# Shaping a minibinder against a phage gp16-like protein

A histidine projects from a helix of the phage gp16-like protein of Rhodocyclus tenuis, offering a ring that can both hydrogen-bond and lie against nonpolar side chains. Around it, alanines, a threonine and a valine line the surface met by a 66-residue minibinder. Every structure and binding effect described here was a computational prediction, not a measurement.

Target sequence: MTTSIWNRRRSAEQQRAAEITHIHVARQQTGMAEDTYRGLLASIEQVQSSKDLSALGRRQLLDHFRKLGWKPKPPKKAPATRAHKPIALSKEEIEAKIATQLKALGAEWGYAYAVGRRIFPDIARWEWLTPEQLGAVSSALERTIRFREKSAQKDARA

Starting binder: SELLSEEELARMERLVEIMASIPEEYHPDANRRVFLSVLRDYGYDVSDPRVQRIVDRALARRRAAA

Here is the predicted structure of the unmutated complex.
């Protein structure tokens, strides 16, 4: 009797392809360094790519990401104000905000690039940051601006 | 449509862009069926035509970049 695994489930080839995709998503969302990732592949089954892992090896690697806290679908935010089209700020719109923040800091774009490299060390190029990742850089710059404002107010003691 | 908000769709689109970013040499079997099945694993309603359109656009961009 054939088992229930054919119960309108994915084929073994489709399952493998889906798992390779999951691993790539996990790797990108967690920001895992290339050397760390290659070390995991080597420790699991001595391979150079997730495409070369067995089904057990792919499951082990995905379990590792889940233990790190990986969740591919972000948790829903509480119902906040829903502005009239806030869905997809372009990278250009976020970069324009970053430029304003750099001006407020008296800093150049190299400062923002350094922040981006610190937060996302696995992303070699600024242009590879997603809009959400650029938003994280903007948030870090905003925290620096707020810190300096508080320090300046403290020094003024007026 | 009324099951997925525009905000959720925008987040899903960014997720699909990550999925499509894997180099062809590491994932030669990346295709429409696989991407939709991965989104279903994450809990998205893949019967939504907006979900299907986002996947189709990302795959078209991936083919053009190859």
């Amino acid at each position: 009797m054939t088992t229930s695994i054919w119960n309108r489930r994915r084929s073994a080839e489709q399952q493998r392809a889906a798992e390779i995709t999951h691993i790539h998503v996990a790797r990108q969302q967690t920001g895992m360094a290339e050397d760390t990732y290659r070390g995991l592949l080597a420790s699991i089954e001595q391979v150079q790519s997730s495409k070369d892992l067995s089904a057990l090896g792919r499951r082990q690697l995905l379990d590792h990401f889940r233990k790190l806290g990986w969740k591919p679908k972000p948790p829903k935010k509480a119902p906040a104000t829903r502005a009239h089209k806030p869905i997809a700020l372009s990278k250009e719109e976020i970069e324009a905000k970053i430029a304003t923040q750099l001006k407020a800091l008296g800093a150049e774009w190299g400062y923002a690039y350094a922040v981006g490299r610190r937060i996302f060390p696995d992303i070699a190029r600024w242009e590879w940051l997603t809009p959400e990742q650029l938003g994280a850089v903007s948030s870090a710059l905003e925290r620096t601006i707020r810190f300096r404002e508080k320090s300046a107010q403290k020094d003024a003691r007026a | 449509s009324e099951l997925l908000s525009e905000e959720e769709l925008a987040r899903m689109e960014r997720l699909v862009e990550i999925m499509a970013s894997i180099p062809e040499e590491y994932h030669p079997d990346a295709n429409r069926r696989v991407f939709l099945s991965v989104l279903r694993d994450y809990g998205y309603d893949v019967s939504d035509p907006r979900v299907q359109r986002i996947v189709d656009r990302a795959l078209a961009r991936r083919r053009a970049a190859a």

In the starting model, the binder's first helix lay against target Thr21, His24, Val25 and Gln28. Its second helix reached target Arg10, Ala17, Ala18 and the projecting histidine, His22. Each trial made swaps in the best design so far and was compared with it.

## Trial 1: I22Q/V38L

The I22Q/V38L change was predicted to hurt binding. In the binder's loop, Ile22 had touched target His24 and formed a backbone hydrogen bond to it, while Val38, on the second helix, rested against target Ala18, Thr21 and His22. The variant docked differently, with Gln22 at target Ala18 and Leu38 at target Ile20 and His24. A more polar loop or a bulkier helix may have spoiled the original fit, and the starting design was kept.

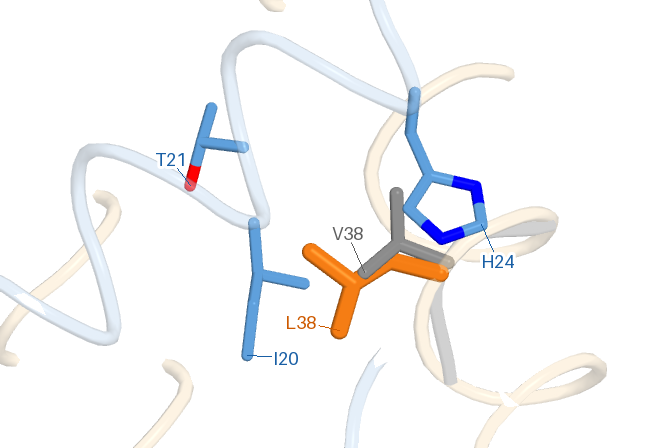
V38L near target Ile20, Thr21 and His24, with the old binder laid onto the new pose, the old side chain gray, the new one orange and target residues blue. The close-ups each come from a single predicted structure, whose polar contacts are dashed; the text goes by what most predictions agree on, which may be fewer bonds.

## Trial 2: R11E/Y26K

The binder next received R11E/Y26K, and the predicted outcome was an improvement. Arg11, on the binder's first helix, had placed a positive charge near target Lys77, whereas Glu11 only grazed target Pro74. In the binder's loop, Lys26 brushed target Ile20, Ser49 and Lys51, much as tyrosine had. Relief of charge repulsion was a plausible cause, although the swaps were not tested separately. Both were carried forward.

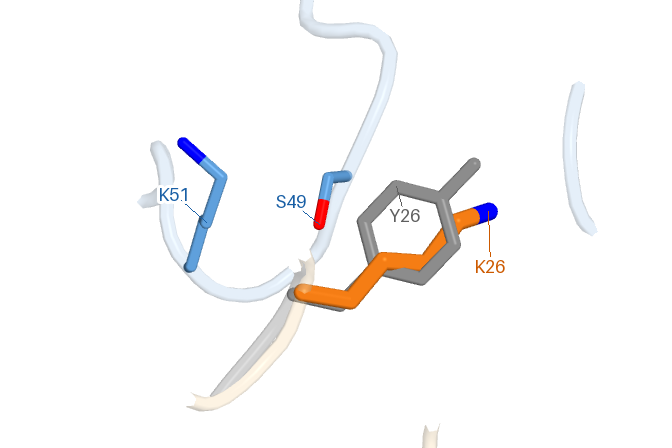
Y26K beside target Ser49 and Lys51, with the old binder laid onto the new pose.

## Trial 3: E25N/V38T

The E25N/V38T variant was expected to bind far less avidly than the best design so far. No reliable docking emerged, so only the old contacts offered clues. Binder Glu25 had merely skimmed target Lys51, but Val38 had nestled among target Ala18, Thr21 and His22. Threonine keeps valine's shape while exchanging a methyl for a hydroxyl, which may have been costly to bury.

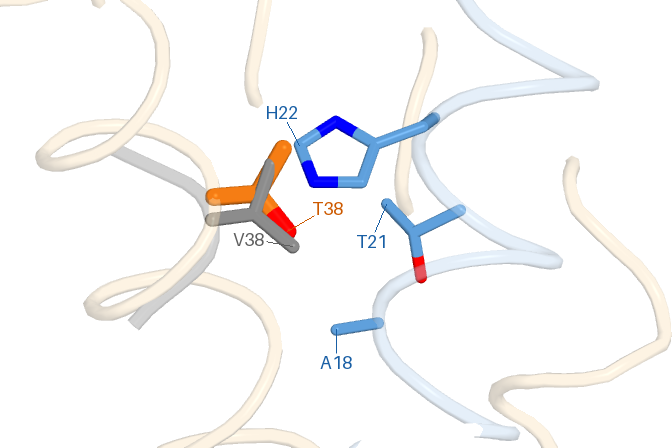
V38T among target Ala18, Thr21 and His22, with the variant laid onto the earlier pose.

## Trial 4: I18Q/H27Q

The binder with I18Q/H27Q was predicted to underperform the best design so far by a wide margin. Its first-helix Ile18 had covered target Val25 and Gln28, with a backbone hydrogen bond to target His24. Gln18 instead hydrogen-bonded to target Gln29. In the binder's loop, Gln27 retained histidine's bond to target Thr21 but lost its contacts with target Ala17 and Ile20. New hydrogen bonds formed elsewhere, apparently too little compensation for the lost packing and bonds.

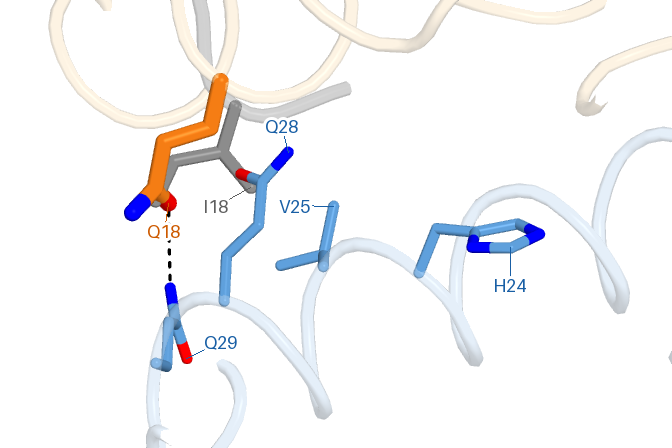
I18Q near target His24, Val25, Gln28 and Gln29.

## Trial 5: E8L/Y44R

Predicted binding with E8L/Y44R worsened sharply, and the complex could not be modelled with confidence. Binder Glu8 had lain at the fringe of the interface near target Lys76, and Tyr44, in the loop after the second helix, had leaned on target Lys73. An aromatic ring suits lysine's hydrocarbon stem, whereas arginine may have been repelled by its charge. Removing the glutamate also made the binder more positive beside a lysine-rich loop.

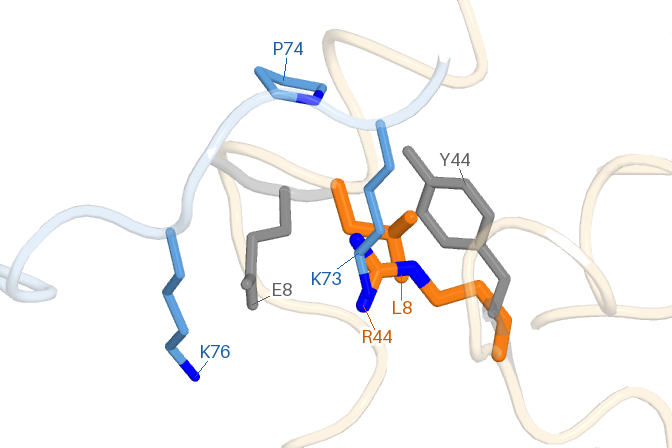
E8L/Y44R near target Lys73, Pro74 and Lys76, with the variant laid onto the earlier pose.

## Trial 6: E25A/R33K

Predicted affinity after E25A/R33K was reduced. Binder Ala25 made no lasting contact, and on the second helix, Lys33 grazed target Gln28 where arginine had grazed target Gln14. The binder moved, parting its Leu15 from target Val25 and its His27 from target Ala17. Those losses may have mattered, but the faint original contacts did not explain the movement.

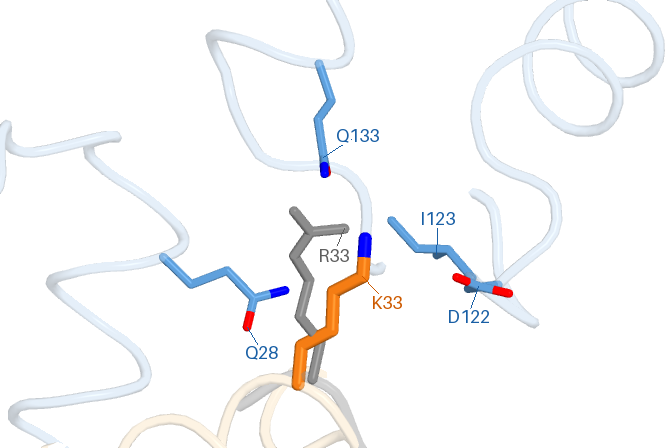
R33K with target Gln28, Asp122, Ile123 and Gln133, the old binder laid onto the new pose.

## Trial 7: H27L/V34I

The H27L/V34I change was predicted to help binding. Binder Leu27 gave up histidine's hydrogen bonds to target Ala17 and Thr21 and its contact with target Ile20, but still touched Ala17. On the second helix, Ile34 met the same alanine, as valine had. The pose shifted, and binder Asp29 left both a salt bridge with target Arg16 and a repulsive approach to target Glu13. More hydrocarbon around the small alanine may have outweighed the lost polar bonds, though neither swap could be credited alone. Both joined R11E/Y26K in the best design so far.

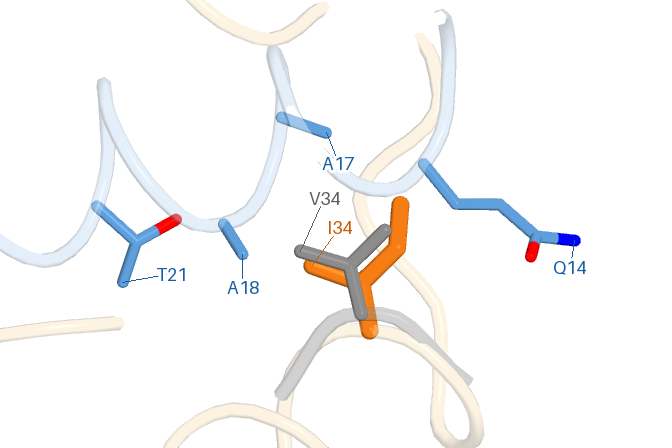
V34I near target Gln14, Ala17, Ala18 and Thr21.

## Trial 8: I22H/Y42H

With I22H/Y42H introduced, the computed outcome was a steep decline, and no dependable pose was found. Binder Ile22 had by now settled against target Thr21 and His24. Tyr42, on the binder's second helix, had hydrogen-bonded to target His22 while touching that ring, Trp70 and Pro72. Histidine is shorter than tyrosine and more polar than isoleucine, so either replacement could have left its site poorly filled.

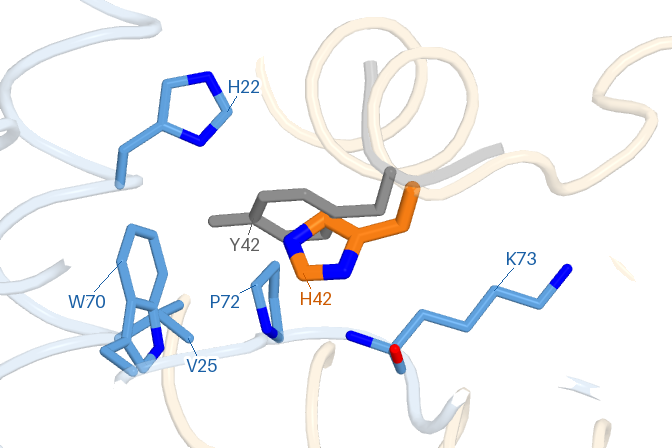
Y42H near target His22, Trp70 and Pro72, with the variant laid onto the earlier pose.

## Trial 9: E11Q/S37T

The E11Q/S37T variant was expected to bind about as well as the best design so far. Binder Gln11 made fuller contact with target Pro74, while Thr37, on the second helix, lost serine's hydrogen bond to target Arg10. Target Val25 exchanged binder Leu15 for Tyr42 as a neighbor. Unless gains and losses cancelled, neither the negative charge at binder position 11 nor the serine's bond was essential. The swaps were not retained.

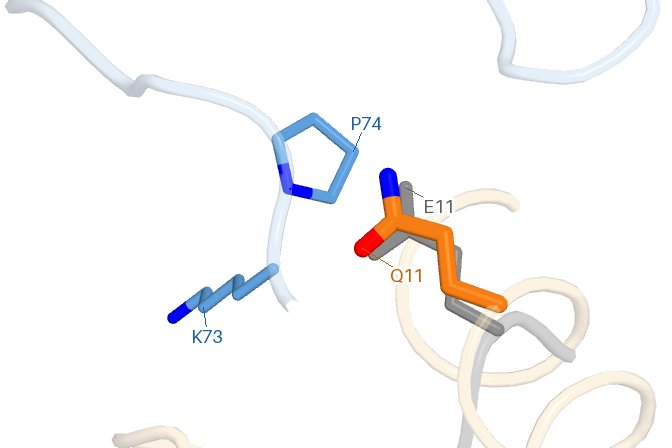
E11Q beside target Lys73 and Pro74.

## Trial 10: K26V/V38L

The binder with K26V/V38L fell far short of the best design so far in predicted binding. Val26 removed a positive charge near target Arg27, and Leu38 reached the same target residues as valine: Ala18, Thr21 and His22. The pose shifted, and binder Glu8 gained a salt bridge to target Lys76. These contacts did not account for the decline, although V38L had also accompanied a displaced binder in trial 1, suggesting limited room there.

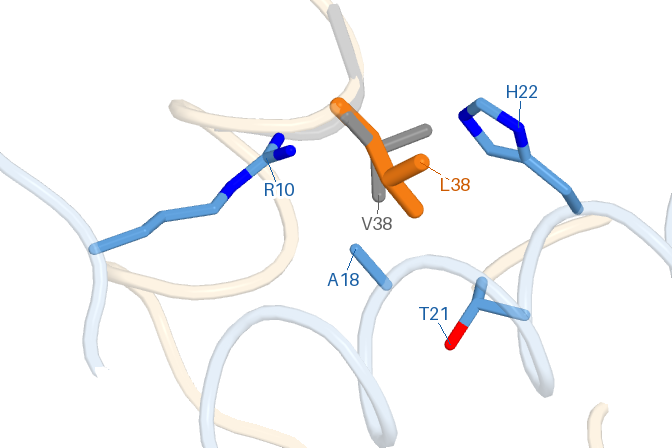
V38L near target Arg10, Ala18, Thr21 and His22, with the old binder laid onto the new pose.

## Trial 11: I18L/I22R

Modelled binding with I18L/I22R worsened greatly. Binder Leu18 kept the backbone bond to target His24 but left Val25, touching target Gln28 and Gln29. Binder Arg22 stayed against His24 and traded packing for a hydrogen bond at target Thr21. As the pose shifted, binder Leu27 lifted off target Ala17. Close nonpolar fit seemed to matter more than an added hydrogen bond.

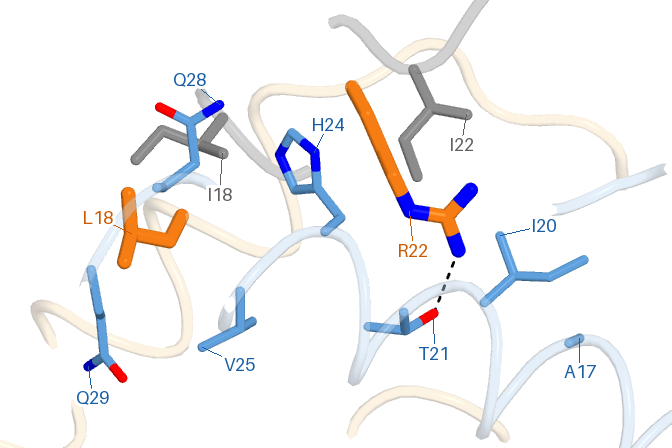
I18L/I22R near target Thr21, His24, Val25, Gln28 and Gln29.

## Trial 12: V38K/D41H

Computed affinity after V38K/D41H was greatly reduced, with no trustworthy model of the complex. Asp41, on the binder's second helix, had formed a salt bridge with target Arg10 and touched and hydrogen-bonded to target His22. Histidine removed that negative charge, while lysine put a long, positive side chain in Val38's compact site. Either could have disrupted the fit around His22.

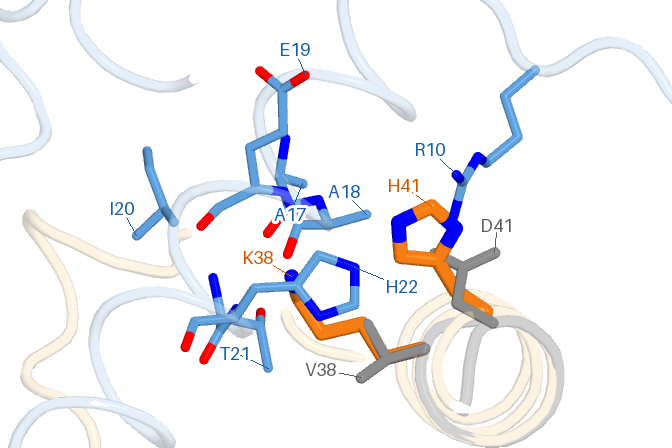
V38K/D41H near target Arg10, Ala18, Thr21 and His22, with the variant laid onto the earlier pose.

## Trial 13: L15M/D41M

The L15M/D41M change was predicted to hurt binding severely and left the docking uncertain. Leu15, on the binder's first helix, had rested on target Val25, and methionine was a fairly mild replacement. At binder position 41, however, methionine could not reproduce aspartate's salt bridge to target Arg10 and was a poor hydrogen-bond partner for target His22, making it the likelier cause.

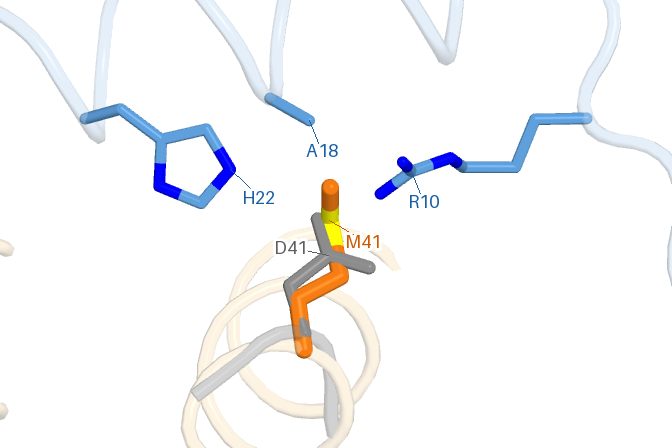
D41M near target Arg10, Ala18 and His22, with the variant laid onto the earlier pose.

## Trial 14: R33E/Y44H

The binder was then given R33E/Y44H, and the predicted outcome was a large decline. Its Glu33 gained a hydrogen bond to target Gln14, and its His44 still lay against target Lys73. Target Val25 passed from binder Leu15 to Tyr42, as it had without penalty in trial 9. The smaller ring may have covered the lysine less well, but the contacts left so large a drop unexplained.

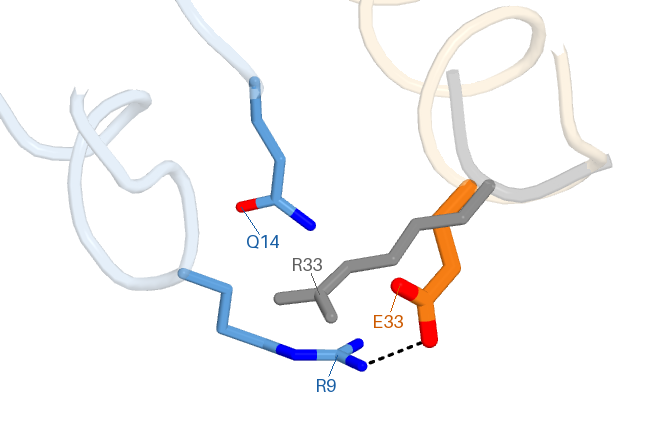
R33E beside target Arg9 and Gln14.

## Trial 15: I18Q/K26Y

The I18Q/K26Y variant was expected to bind less avidly than the best design so far. Binder Gln18 still touched target Gln28 but lost target Val25 and the backbone bond to His24. The restored binder Tyr26 leaned on target Lys51, and in the shifted pose binder Ser21 hydrogen-bonded to Gln28. As in trial 4, glutamine appeared unable to replace isoleucine's packing.

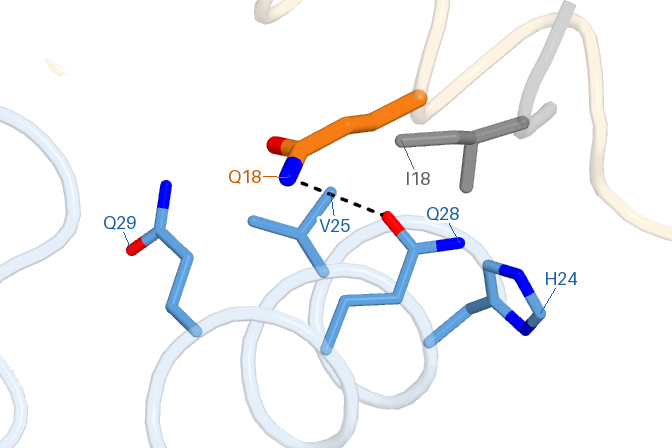
I18Q alongside target His24, Val25, Gln28 and Gln29.

## Trial 16: I18N/V38E

The binder with I18N/V38E was predicted to trail the best design so far badly, and its placement was unresolved. Asparagine replaced the isoleucine that had covered target Val25, and glutamate brought a charge to the site over target Ala18 and Thr21. Stripping nonpolar contact from both binder helices probably left too little to seat them.

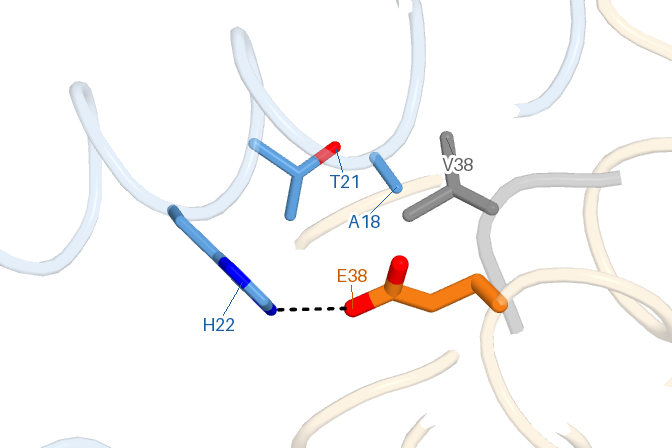
V38E among target Ala18, Thr21 and His22.

## Trial 17: E11L/D41E

Predicted binding with E11L/D41E worsened. Binder Leu11 settled against target Pro74, and Glu41 preserved the contacts with target His22 but lost the salt bridge to target Arg10. Binder Leu15 also left target Val25, and Ile18 lost its backbone bond to target His24 while coming to rest against it. Glutamate has aspartate's charge, so its extra length may have been the difficulty.

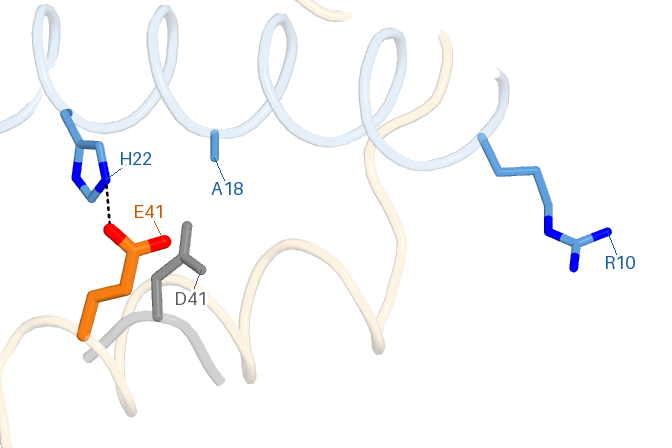
D41E near target Arg10, Ala18 and His22.

## Trial 18: L15Y/K26Q

Expected affinity after L15Y/K26Q was sharply reduced. Binder Tyr15 kept contact with target Val25 and added packing and a hydrogen bond at target Gln29, while binder Gln26 removed the positive charge near target Arg27. However, binder Ile18 lost its backbone bond to target His24, and binder Asp29 approached the like charge of target Glu13. The bulky ring may have disturbed the helix's seating, though the loss of Lys26 could also have contributed.

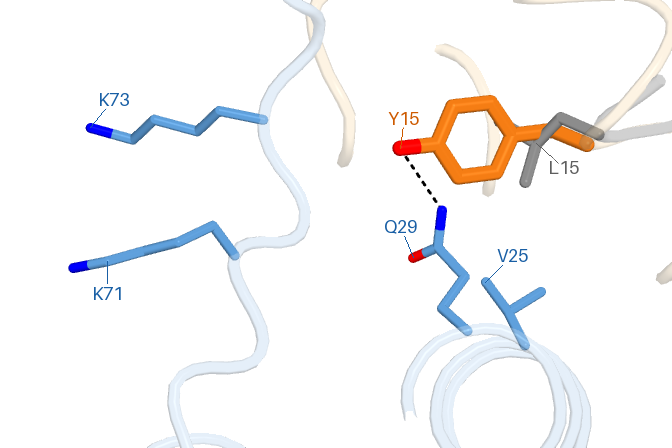
L15Y near target Val25, Gln29, Lys71 and Lys73, with the old binder laid onto the new pose.

## The final design and what the target favors

The best design overall came from trial 7 and carried R11E/Y26K/H27L/V34I. It was predicted to bind far better than the starting design, and its interface was modelled with confidence.

Final binder: SELLSEEELAEMERLVEIMASIPEEKLPDANRRIFLSVLRDYGYDVSDPRVQRIVDRALARRRAAA

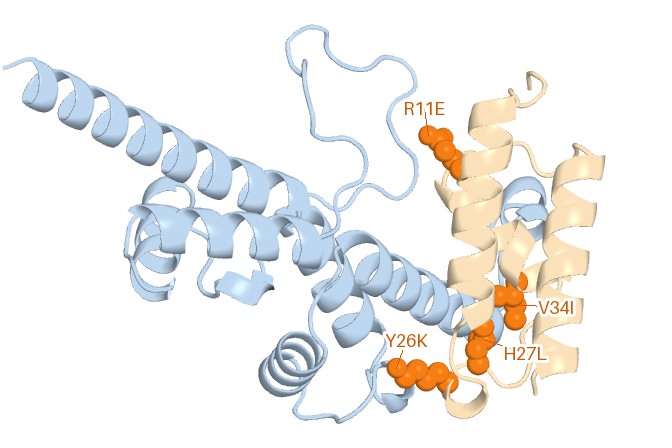
The whole final complex, with the target pale blue, the binder pale orange and side chains that differ from the start as orange spheres.

Because swaps came in pairs, preferences at single positions remained inferences. The predictions favored a close nonpolar fit along the target helix: binder Leu27 and Ile34 at Ala17, Val38 over Ala18, Thr21 and His22, Ile22 at Thr21 and His24, and Leu15 and Ile18 at Val25. Every variant that altered binder position 18, 22 or 38 did worse, even with a similar side chain.

Around target His22, the predictions favored a short acid at binder position 41, which also reached target Arg10, and tyrosine at position 42. Binder Tyr44 suited target Lys73. Binder position 11 accepted glutamate or glutamine, and lysine remained preferred at position 26, for reasons its contacts did not reveal.

The predictions argued against added positive charge near the target's lysine-rich loop, polar or bulkier replacements for the binder's Ile18, Ile22 and Val38, and new hydrogen bonds gained at the expense of snug packing.